Shaping a minibinder against NosL

The target is NosL from Azovibrio restrictus, an accessory protein of nitrous oxide reductase. Its site is formed mainly by helices that present nonpolar side chains, together with neighboring loops and several charged residues.

Target sequence: MQRRLILKTGLAGLALAGSGGLGAATQDCGSSLREDPNPLEGELEKYPRCAHCGMDRRKFHYSRALVRYQGNLVEGTCSIHCLAVSLVKNLGKEAQALHIADYGSPAEPRPLAEATRASFIVGGEFPRVMSKRPKTAFADPELARQAQADKGGELVSYDQALLAAYTDLAEAPKTRRERRREQQPGS

Starting binder, 66 residues: GFHIEHFADYMSDKMREEYKELLEKHKEEYKKTGGKDAKRFARKMIKEVAQFIEENKEELERNANQ

Predicted complex (target, then binder):
């Protein structure tokens, strides 16, 4: 059993108390990761909800992300907001594939594109998901420029969009649902 | 119960200011390097956010349990 070695690569000095994914491996320490060597096959059927906030990834197909870590460990998120959370929670695992919905595609559901090569628009008149400042991905940089001209926002790369996501984590208001769940029995 | 995905909800005002300063340092570093080695930049940022959460874990847990 090598779960302690695997979890040890997560966060230096992190005690195993309460941080997701850093407890004993056999306890599954809050991990929502699933082993899946072919995560793009039937992706929305296999990962219908965001691993971190529970939002419906079919409904929010146009903003969803999917990450595969070393060992073919996979989870889906509703947006780059929860992808940013996933990356912190799973620090000890190498992220080997990062997928983000291509908002510029006319298809429904939007297809997934390689997130690290996508153009993002931060802000503008795009749907907000988990954040007051949307972060909308485009596989085609020409469509990104056209969308920016039409709806505003700042055109940025993936790493800048991720920085914006971590920045906005400090300023994201609690939803009424989240406050009720944290404060009410049986929520 | 402390859930890492809600850590920002449990930050004190002082913690929130320190977190914002951490991210401003990353923004300034990005500008200085012109965005070279984006993968290394992202990895460093993720690590430092995680370290910030760990360094403040006791206070975050206290605040989550109130």
């Amino acid at each position: 059993m090598q779960r302690r070695l695997i979890l040890k690569t997560g966060l230096a000095g992190l005690a195993l108390a309460g941080s997701g994914g850093l407890g004993a491996a056999t306890q599954d320490c809050g991990s929502s990761l699933r082993e899946d060597p072919n995560p793009l096959e039937g992706e929305l059927e296999k990962y219908p909800r965001c691993a971190h906030c529970g939002m419906d990834r079919r409904k929010f197909h146009y903003s969803r992300a999917l990450v595969r870590y070393q060992g073919n460990l996979v989870e889906g998120t509703c947006s780059i907001h929860c992808l940013a959370v996933s990356l912190v929670k799973n620090l000890g695992k190498e992220a080997q594939a990062l997928h983000i919905a291509d908002y510029g595609s006319p298809a429904e559901p939007r297809p997934l594109a390689e997130a690290t090569r996508a153009s993002f628009i931060v802000g503008g008149e795009f749907p907000r998901v988990m954040s007051k400042r949307p972060k909308t991905a485009f596989a085609d940089p020409e469509l990104a420029r056209q969308a920016q001209a039409d709806k505003g926002g700042e055109l940025v790369s993936y790493d800048q969009a991720l920085l914006a996501a971590y920045t906005d984590l400090a300023e994201a208001p609690k939803t009424r649902r989240e406050r009720r769940r944290e404060q009410q029995p049986g929520s | 119960g402390f859930h890492i995905e809600h850590f920002a909800d449990y930050m004190s005002d002082k913690m929130r200011e320190e977190y914002k300063e951490l991210l401003e340092k990353h923004k300034e570093e990005y500008k200085k390097t012109g965005g070279k080695d984006a993968k290394r930049f992202a990895r460093k940022m993720i690590k430092e956010v995680a370290q910030f959460i760990e360094e403040n874990k006791e206070e975050l847990e206290r605040n989550a349990n109130q």

The binder meets this site with an N-terminal loop and two helices. All structures and binding effects described here are computed rather than measured, and may be mistaken. Each variant is made from the best design so far, called the reference, and compared with it.

What does His26→Phe + Tyr30→Trp do in the binder's first helix, where His26 grazes target Leu163, and Tyr30 hydrogen-bonds to target Asp159 while lying against it and Gln160? It brings a predicted gain and becomes the reference. Phe26 still only grazes Leu163, and Trp30 keeps the hydrogen bond and the Gln160 contact. The binder shifts, bringing its Phe41 onto target Asp159 and its Ala50 onto target Leu91. Better seating of the second helix may explain the gain, though neither substitution can be credited alone.

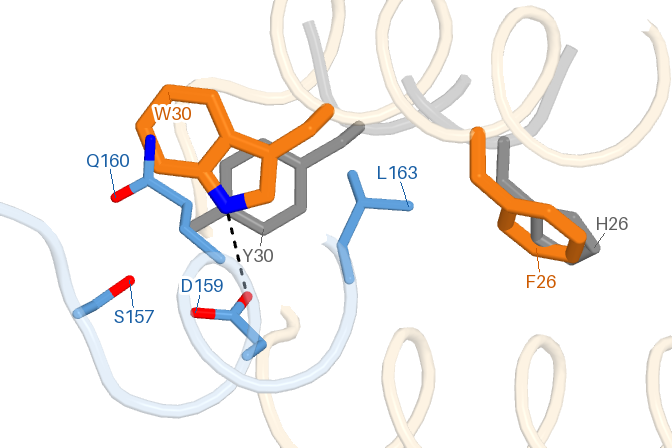
His26→Phe + Tyr30→Trp near target Ser157, Asp159, Gln160 and Leu163, with old side chains gray, new ones orange and target residues blue. The close-ups each come from a single predicted structure, whose polar contacts are dashed; only those that persist from model to model count as bonds in the text.

In the binder's second helix, Ala50 rests on target Leu91 and Ile53 just reaches target Val88. How does Ala50→Val + Ile53→Leu fare? The calculation strongly disfavors it and finds no reliable placement for the binder. Branched valine may crowd a spot that suits alanine, but that is conjecture, and either substitution could be responsible.

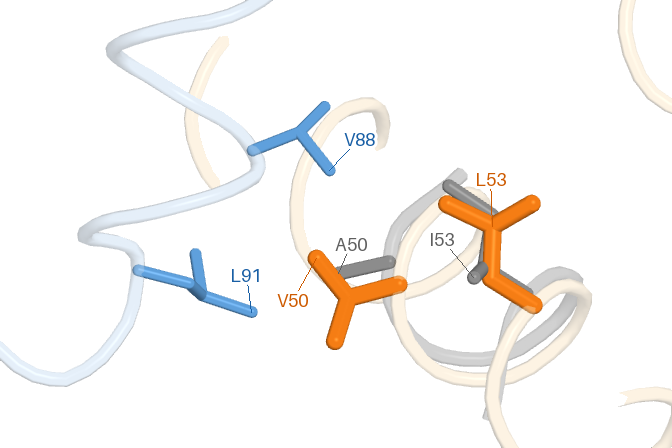
Ala50→Val + Ile53→Leu beside target Val88 and Leu91.

Binder Asp9, in the loop, lightly brushes target Pro173 and Arg177. What follows from Asp9→Leu? The modelled interaction is about as strong as before, so the reference stays. Leucine settles against Pro173, and binder Glu5 picks up target His52. The added contacts bring no clear benefit, suggesting that position 9 is peripheral.

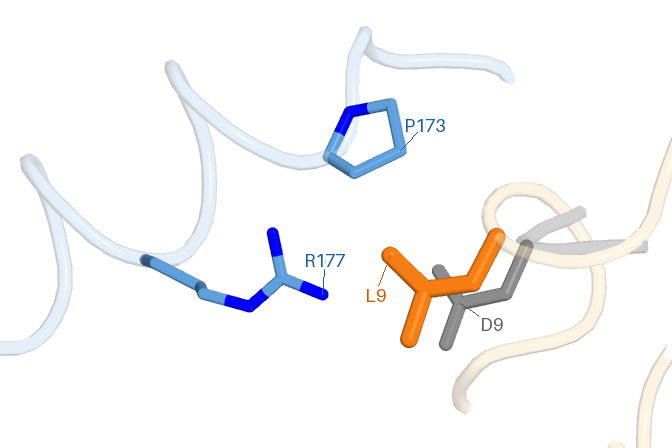
Asp9→Leu with target Pro173 and Arg177.

What happens with Lys27→Ile, which replaces a first-helix lysine lying against target Leu163? The result is a large predicted loss. Isoleucine only skims target Leu163 and Thr167, and the binder moves. Its Trp30 reaches Leu163 but loses the hydrogen bond to target Asp159, while its Leu23 leaves Leu163 and its Phe41 leaves Asp159. Lysine's long, flexible carbon chain probably provides packing that a shorter, branched side chain cannot reproduce.

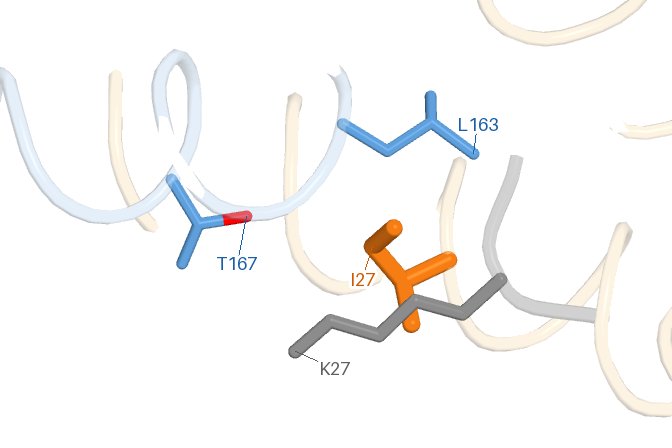
Lys27→Ile next to target Leu163 and Thr167.

In the reference, binder Lys20 makes only glancing contact with target Ala170. How does the complex respond to Lys20→Tyr? The modelled interaction gets much weaker. Yet tyrosine lies against Ala170 and hydrogen-bonds to its backbone, and binder Glu5 gains target His52, so the contacts do not explain the loss. One possibility is that positive charge is useful near target Glu171, which paired with Lys20 in the starting design.

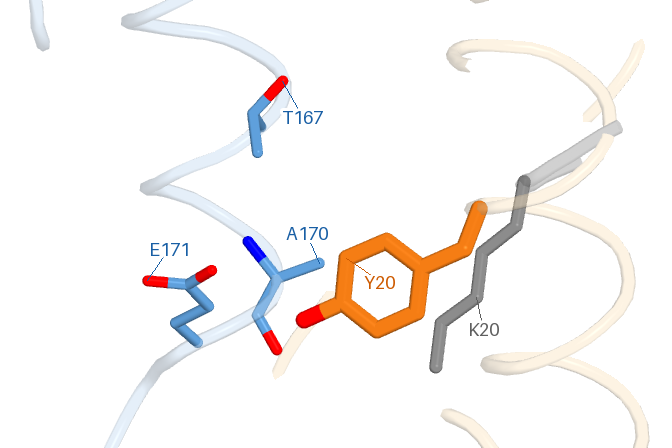
Lys20→Tyr with target Thr167, Ala170 and Glu171.

Phe7 in the binder's loop sits on target Leu169. What does adding a hydroxyl through Phe7→Tyr do? It is predicted to destabilize the complex greatly. Tyrosine finds no lasting contact, and the binder shifts, separating its Ile4 from target Lys89 and its Leu23 from target Leu163. Binder Arg16 also loses its hydrogen bond to the backbone of target Ala170. A longer, polar-tipped ring seems to fit this nonpolar spot poorly.

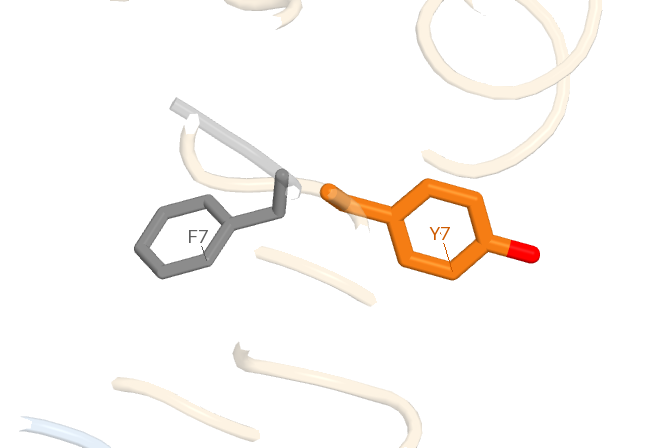
Phe7→Tyr, with the old binder laid onto the new pose and no target residue near enough to draw.

Does Lys47→Arg matter, given that this second-helix lysine leans on target Leu91? The prediction is essentially unchanged, and lysine is kept. Arginine preserves the charge but scarcely reaches Leu91, which suggests that close packing here contributes little.

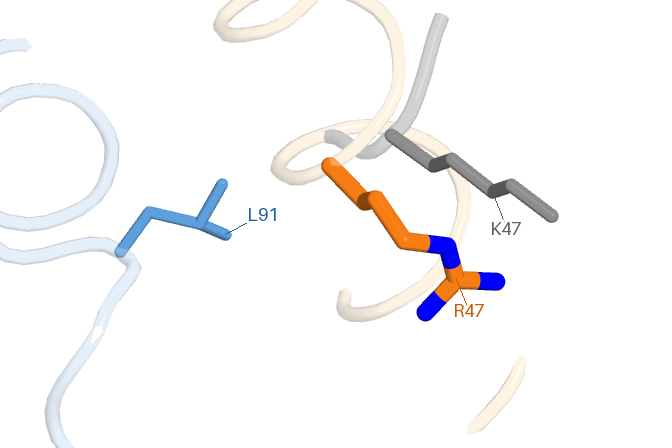
Lys47→Arg beside target Leu91.

Binder Phe41 lies against target Asp159. What comes of Phe41→Met? The calculation has no clear preference, and the reference stands. Methionine keeps the contact, while binder Trp30 moves its hydrogen bond from target Asp159 to Ser157. Binder Lys39 and Ala42 also meet target Thr116 and Tyr158, respectively. A flexible nonpolar chain can apparently stand in for the ring.

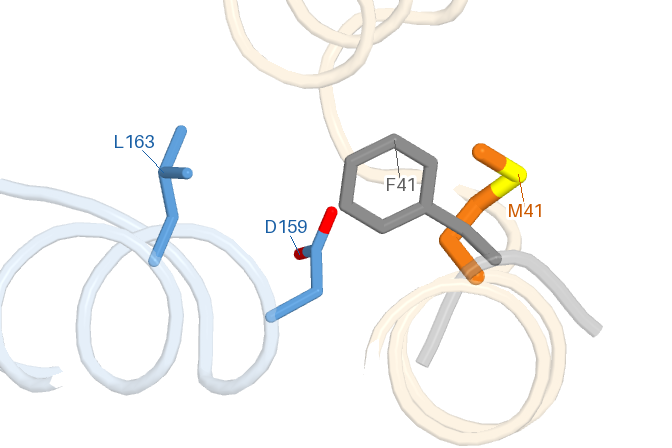
Phe41→Met with target Asp159 and Leu163.

Binder Ile4 rests against target Lys89, and binder Phe26 is at the fringe of target Leu163. Where does Ile4→Val + Phe26→Trp lead? It leads to a predicted loss. Valine still touches Lys89, tryptophan now lies against Leu163, and binder Lys39 and Ala42 gain target Thr116 and Tyr158. These contacts offer no clear explanation, and the cost could come from the smaller loop residue, the bulkier ring or both.

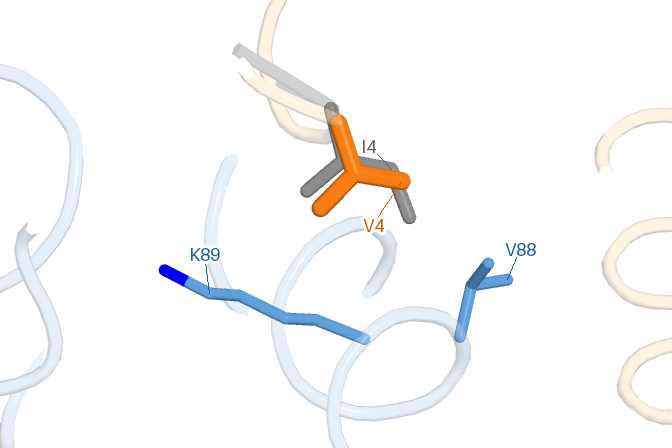
Ile4→Val near target Val88 and Lys89.

What if the binder's ring on target Leu169 is replaced through Phe7→Leu? This is predicted to stabilize the complex, and the variant becomes the reference. Leucine holds the Leu169 contact. Nearby, binder Ile4 gains target Val85 and binder Glu5 gains target His52 and Cys53, although binder Ala50 leaves target Leu91. Taken with the tyrosine result, this suggests that a compact nonpolar side chain lets the loop settle more closely.

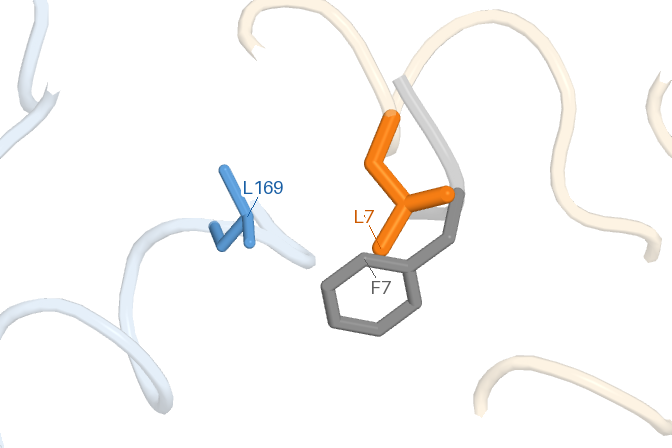
Phe7→Leu against target Leu169.

Binder Ile4 now touches target Val85 and Lys89, while binder Trp30 hydrogen-bonds to target Asp159 and rests on Gln160. What is the effect of Ile4→Tyr + Trp30→Tyr? Predicted binding stays about level, and neither is carried forward. Tyr4 adds target Val88 to its contacts, and Tyr30 keeps Gln160 but bonds to target Ser157 instead. Binder Ala38 loses its contact with Asp159. Both positions may accept tyrosine, or opposing effects may cancel.

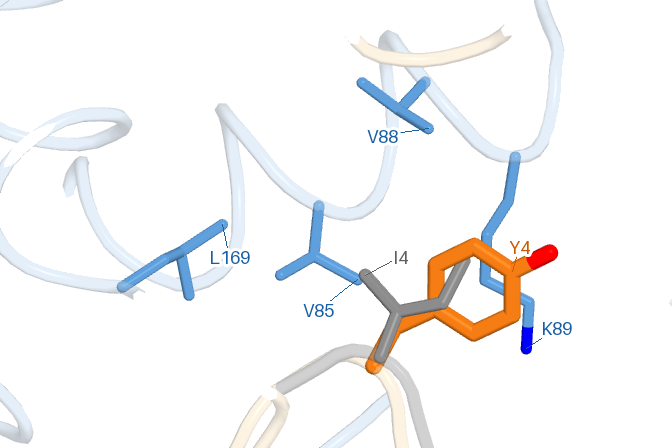
Ile4→Tyr among target Val85, Val88, Lys89 and Leu169.

Binder Leu7 covers target Leu169, and binder Tyr19 lies on target Tyr166 and Ala170, hydrogen-bonding to the Tyr166 backbone. How does Leu7→Asp + Tyr19→Trp turn out? The predicted loss is large, and no dependable bound arrangement emerges. Aspartate would put a charge against a nonpolar side chain, while tryptophan would add bulk and remove the bonding hydroxyl. Either could plausibly disrupt the interface.

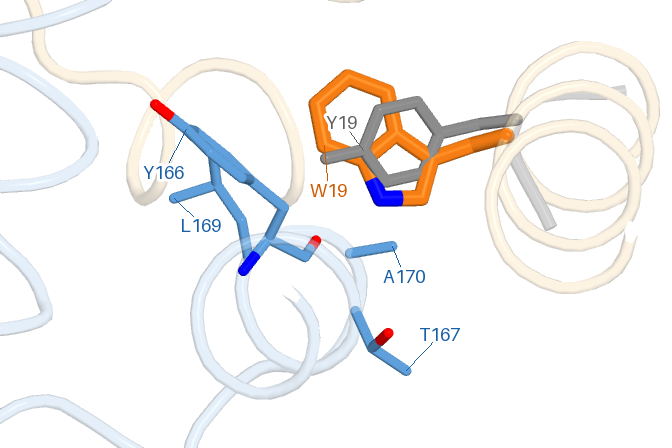
Tyr19→Trp, laid onto the earlier design's pose, with target Tyr166, Thr167, Leu169 and Ala170.

What about Arg16→Glu + Lys47→Pro, where binder Arg16 hydrogen-bonds to the backbone of target Ala170 and binder Lys47 meets target Leu91? The pair is heavily disfavored by the calculation, which cannot place the binder with confidence. Glutamate cannot donate arginine's hydrogen bond, and proline tends to break a helix. Both are reasonable suspects, but their effects cannot be separated here.

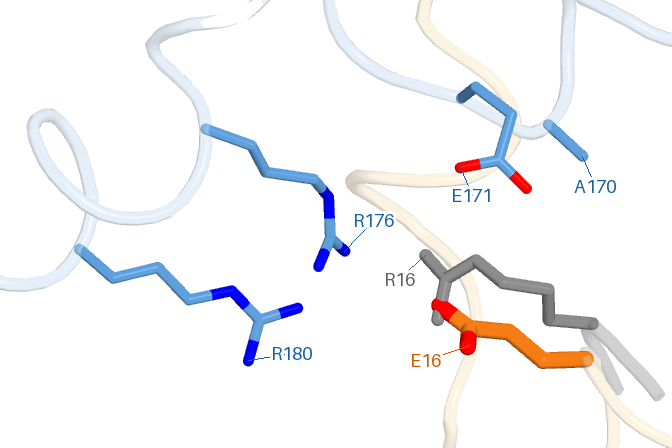
Arg16→Glu, laid onto the earlier design's pose, with target Ala170, Glu171, Arg176 and Arg180.

Binder Glu5 nestles against target His52, Cys53 and Met130, with a backbone hydrogen bond to target His81. What does Glu5→Leu change? It makes the modelled interaction far weaker. Leucine retains only His52 and Cys53. Binder Ala8 loses its backbone hydrogen bond with target Leu169, and binder Asp9 comes near the like-charged target Glu178. Glutamate probably suits these histidine-containing surroundings better and helps hold the loop in position.

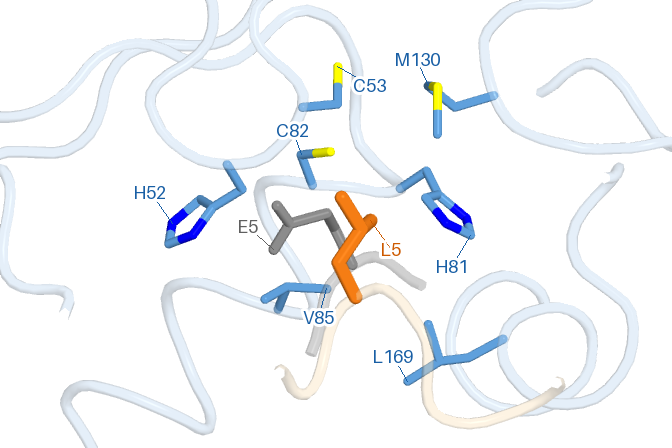
Glu5→Leu with target residues including His52, Cys53, His81 and Met130.

Binder Lys57, in the second helix, has no persistent contact with the target. What does the calculation make of Lys57→Arg? It finds little difference, and the reference is retained. Arginine makes no lasting contact either, so this charge-preserving exchange probably has little to act on.

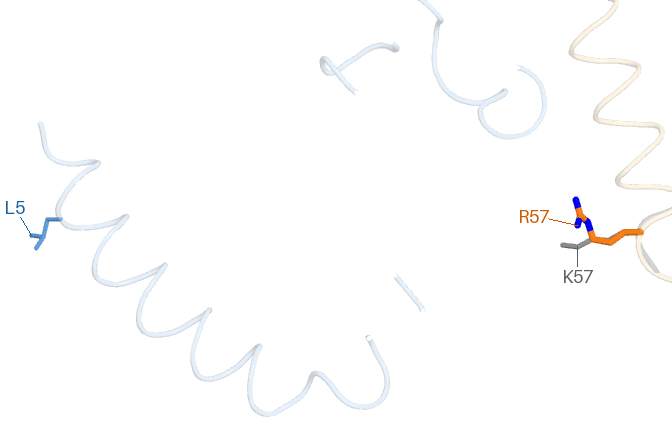
Lys57→Arg with the target's Leu5.

Binder Leu23 fits against target Leu163, Tyr166 and Thr167. How does Leu23→Tyr compare? It is predicted to destabilize the complex severely. Tyrosine keeps Thr167 and hydrogen-bonds to target Glu171, but gives up Leu163 and Tyr166. Binder Lys20 loses its salt bridge to Glu171. Binder Trp30 gains Leu163 but loses its bond to target Asp159, which binder Phe41 also leaves. The ring seems too large for this nonpolar seat, and its new hydrogen bond does not appear to repay the disruption.

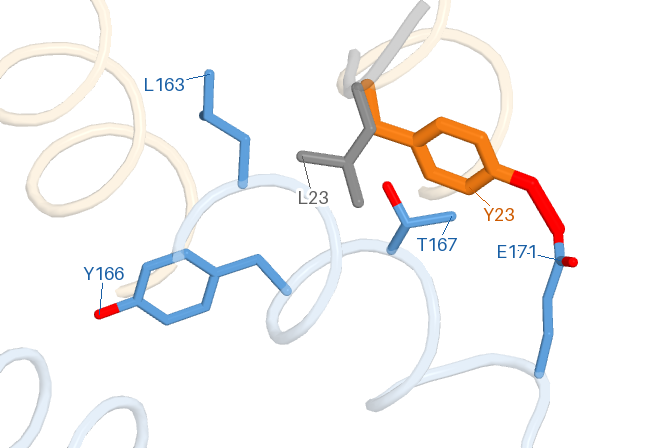
Leu23→Tyr with target Leu163, Tyr166, Thr167 and Glu171.

The best design overall carries Phe7→Leu + His26→Phe + Tyr30→Trp. It shows a large predicted gain over the start, and its interface is modelled with confidence.

Final binder sequence: GFHIEHLADYMSDKMREEYKELLEKFKEEWKKTGGKDAKRFARKMIKEVAQFIEENKEELERNANQ

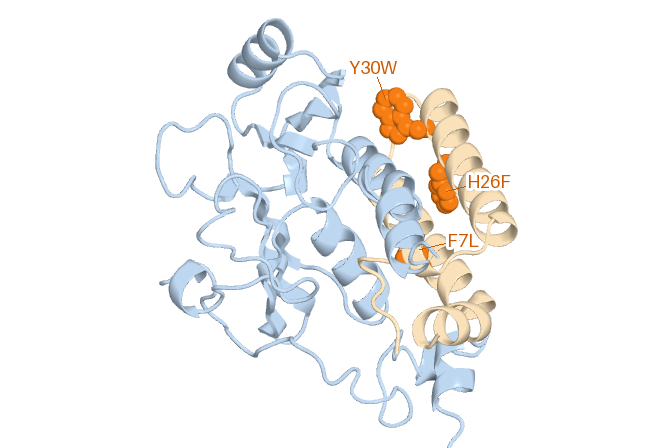
The whole final complex, with the target pale blue, the binder pale orange and the side chains that differ from the start as orange spheres.

The predictions favor a binder that covers the target's nonpolar helical surface with side chains of fitting size. Leucine is the preferred residue of those tried at binder position 7, on target Leu169, and at position 23, on target Leu163, Tyr166 and Thr167. Binder Met45, Ile46 and Val49 extend this packing over target Leu87, Val88, Leu162 and Tyr166, although they were never varied.

Around that core, the calculation favors keeping binder Glu5 by target His52 and His81, binder Lys20 near target Glu171, and binder Lys27 along target Leu163. The best design pairs Phe26 with Trp30, an aromatic hydrogen-bond donor facing target Asp159. Binder Arg16 and Tyr19 donate hydrogen bonds to the target's backbone and look worth keeping, though each was changed only alongside another residue. Binder positions 9, 41, 47 and 57 each tolerate the substitution tried there alone.

The predictions argue against tyrosine at binder positions 7, 20 and 23, and against trading Glu5 for leucine or Lys27 for isoleucine. Less directly, they warn against a charge at position 7, extra bulk at position 50 and proline in the second helix. They favor a close fit of the loop and both helices together, which an added local contact does not guarantee.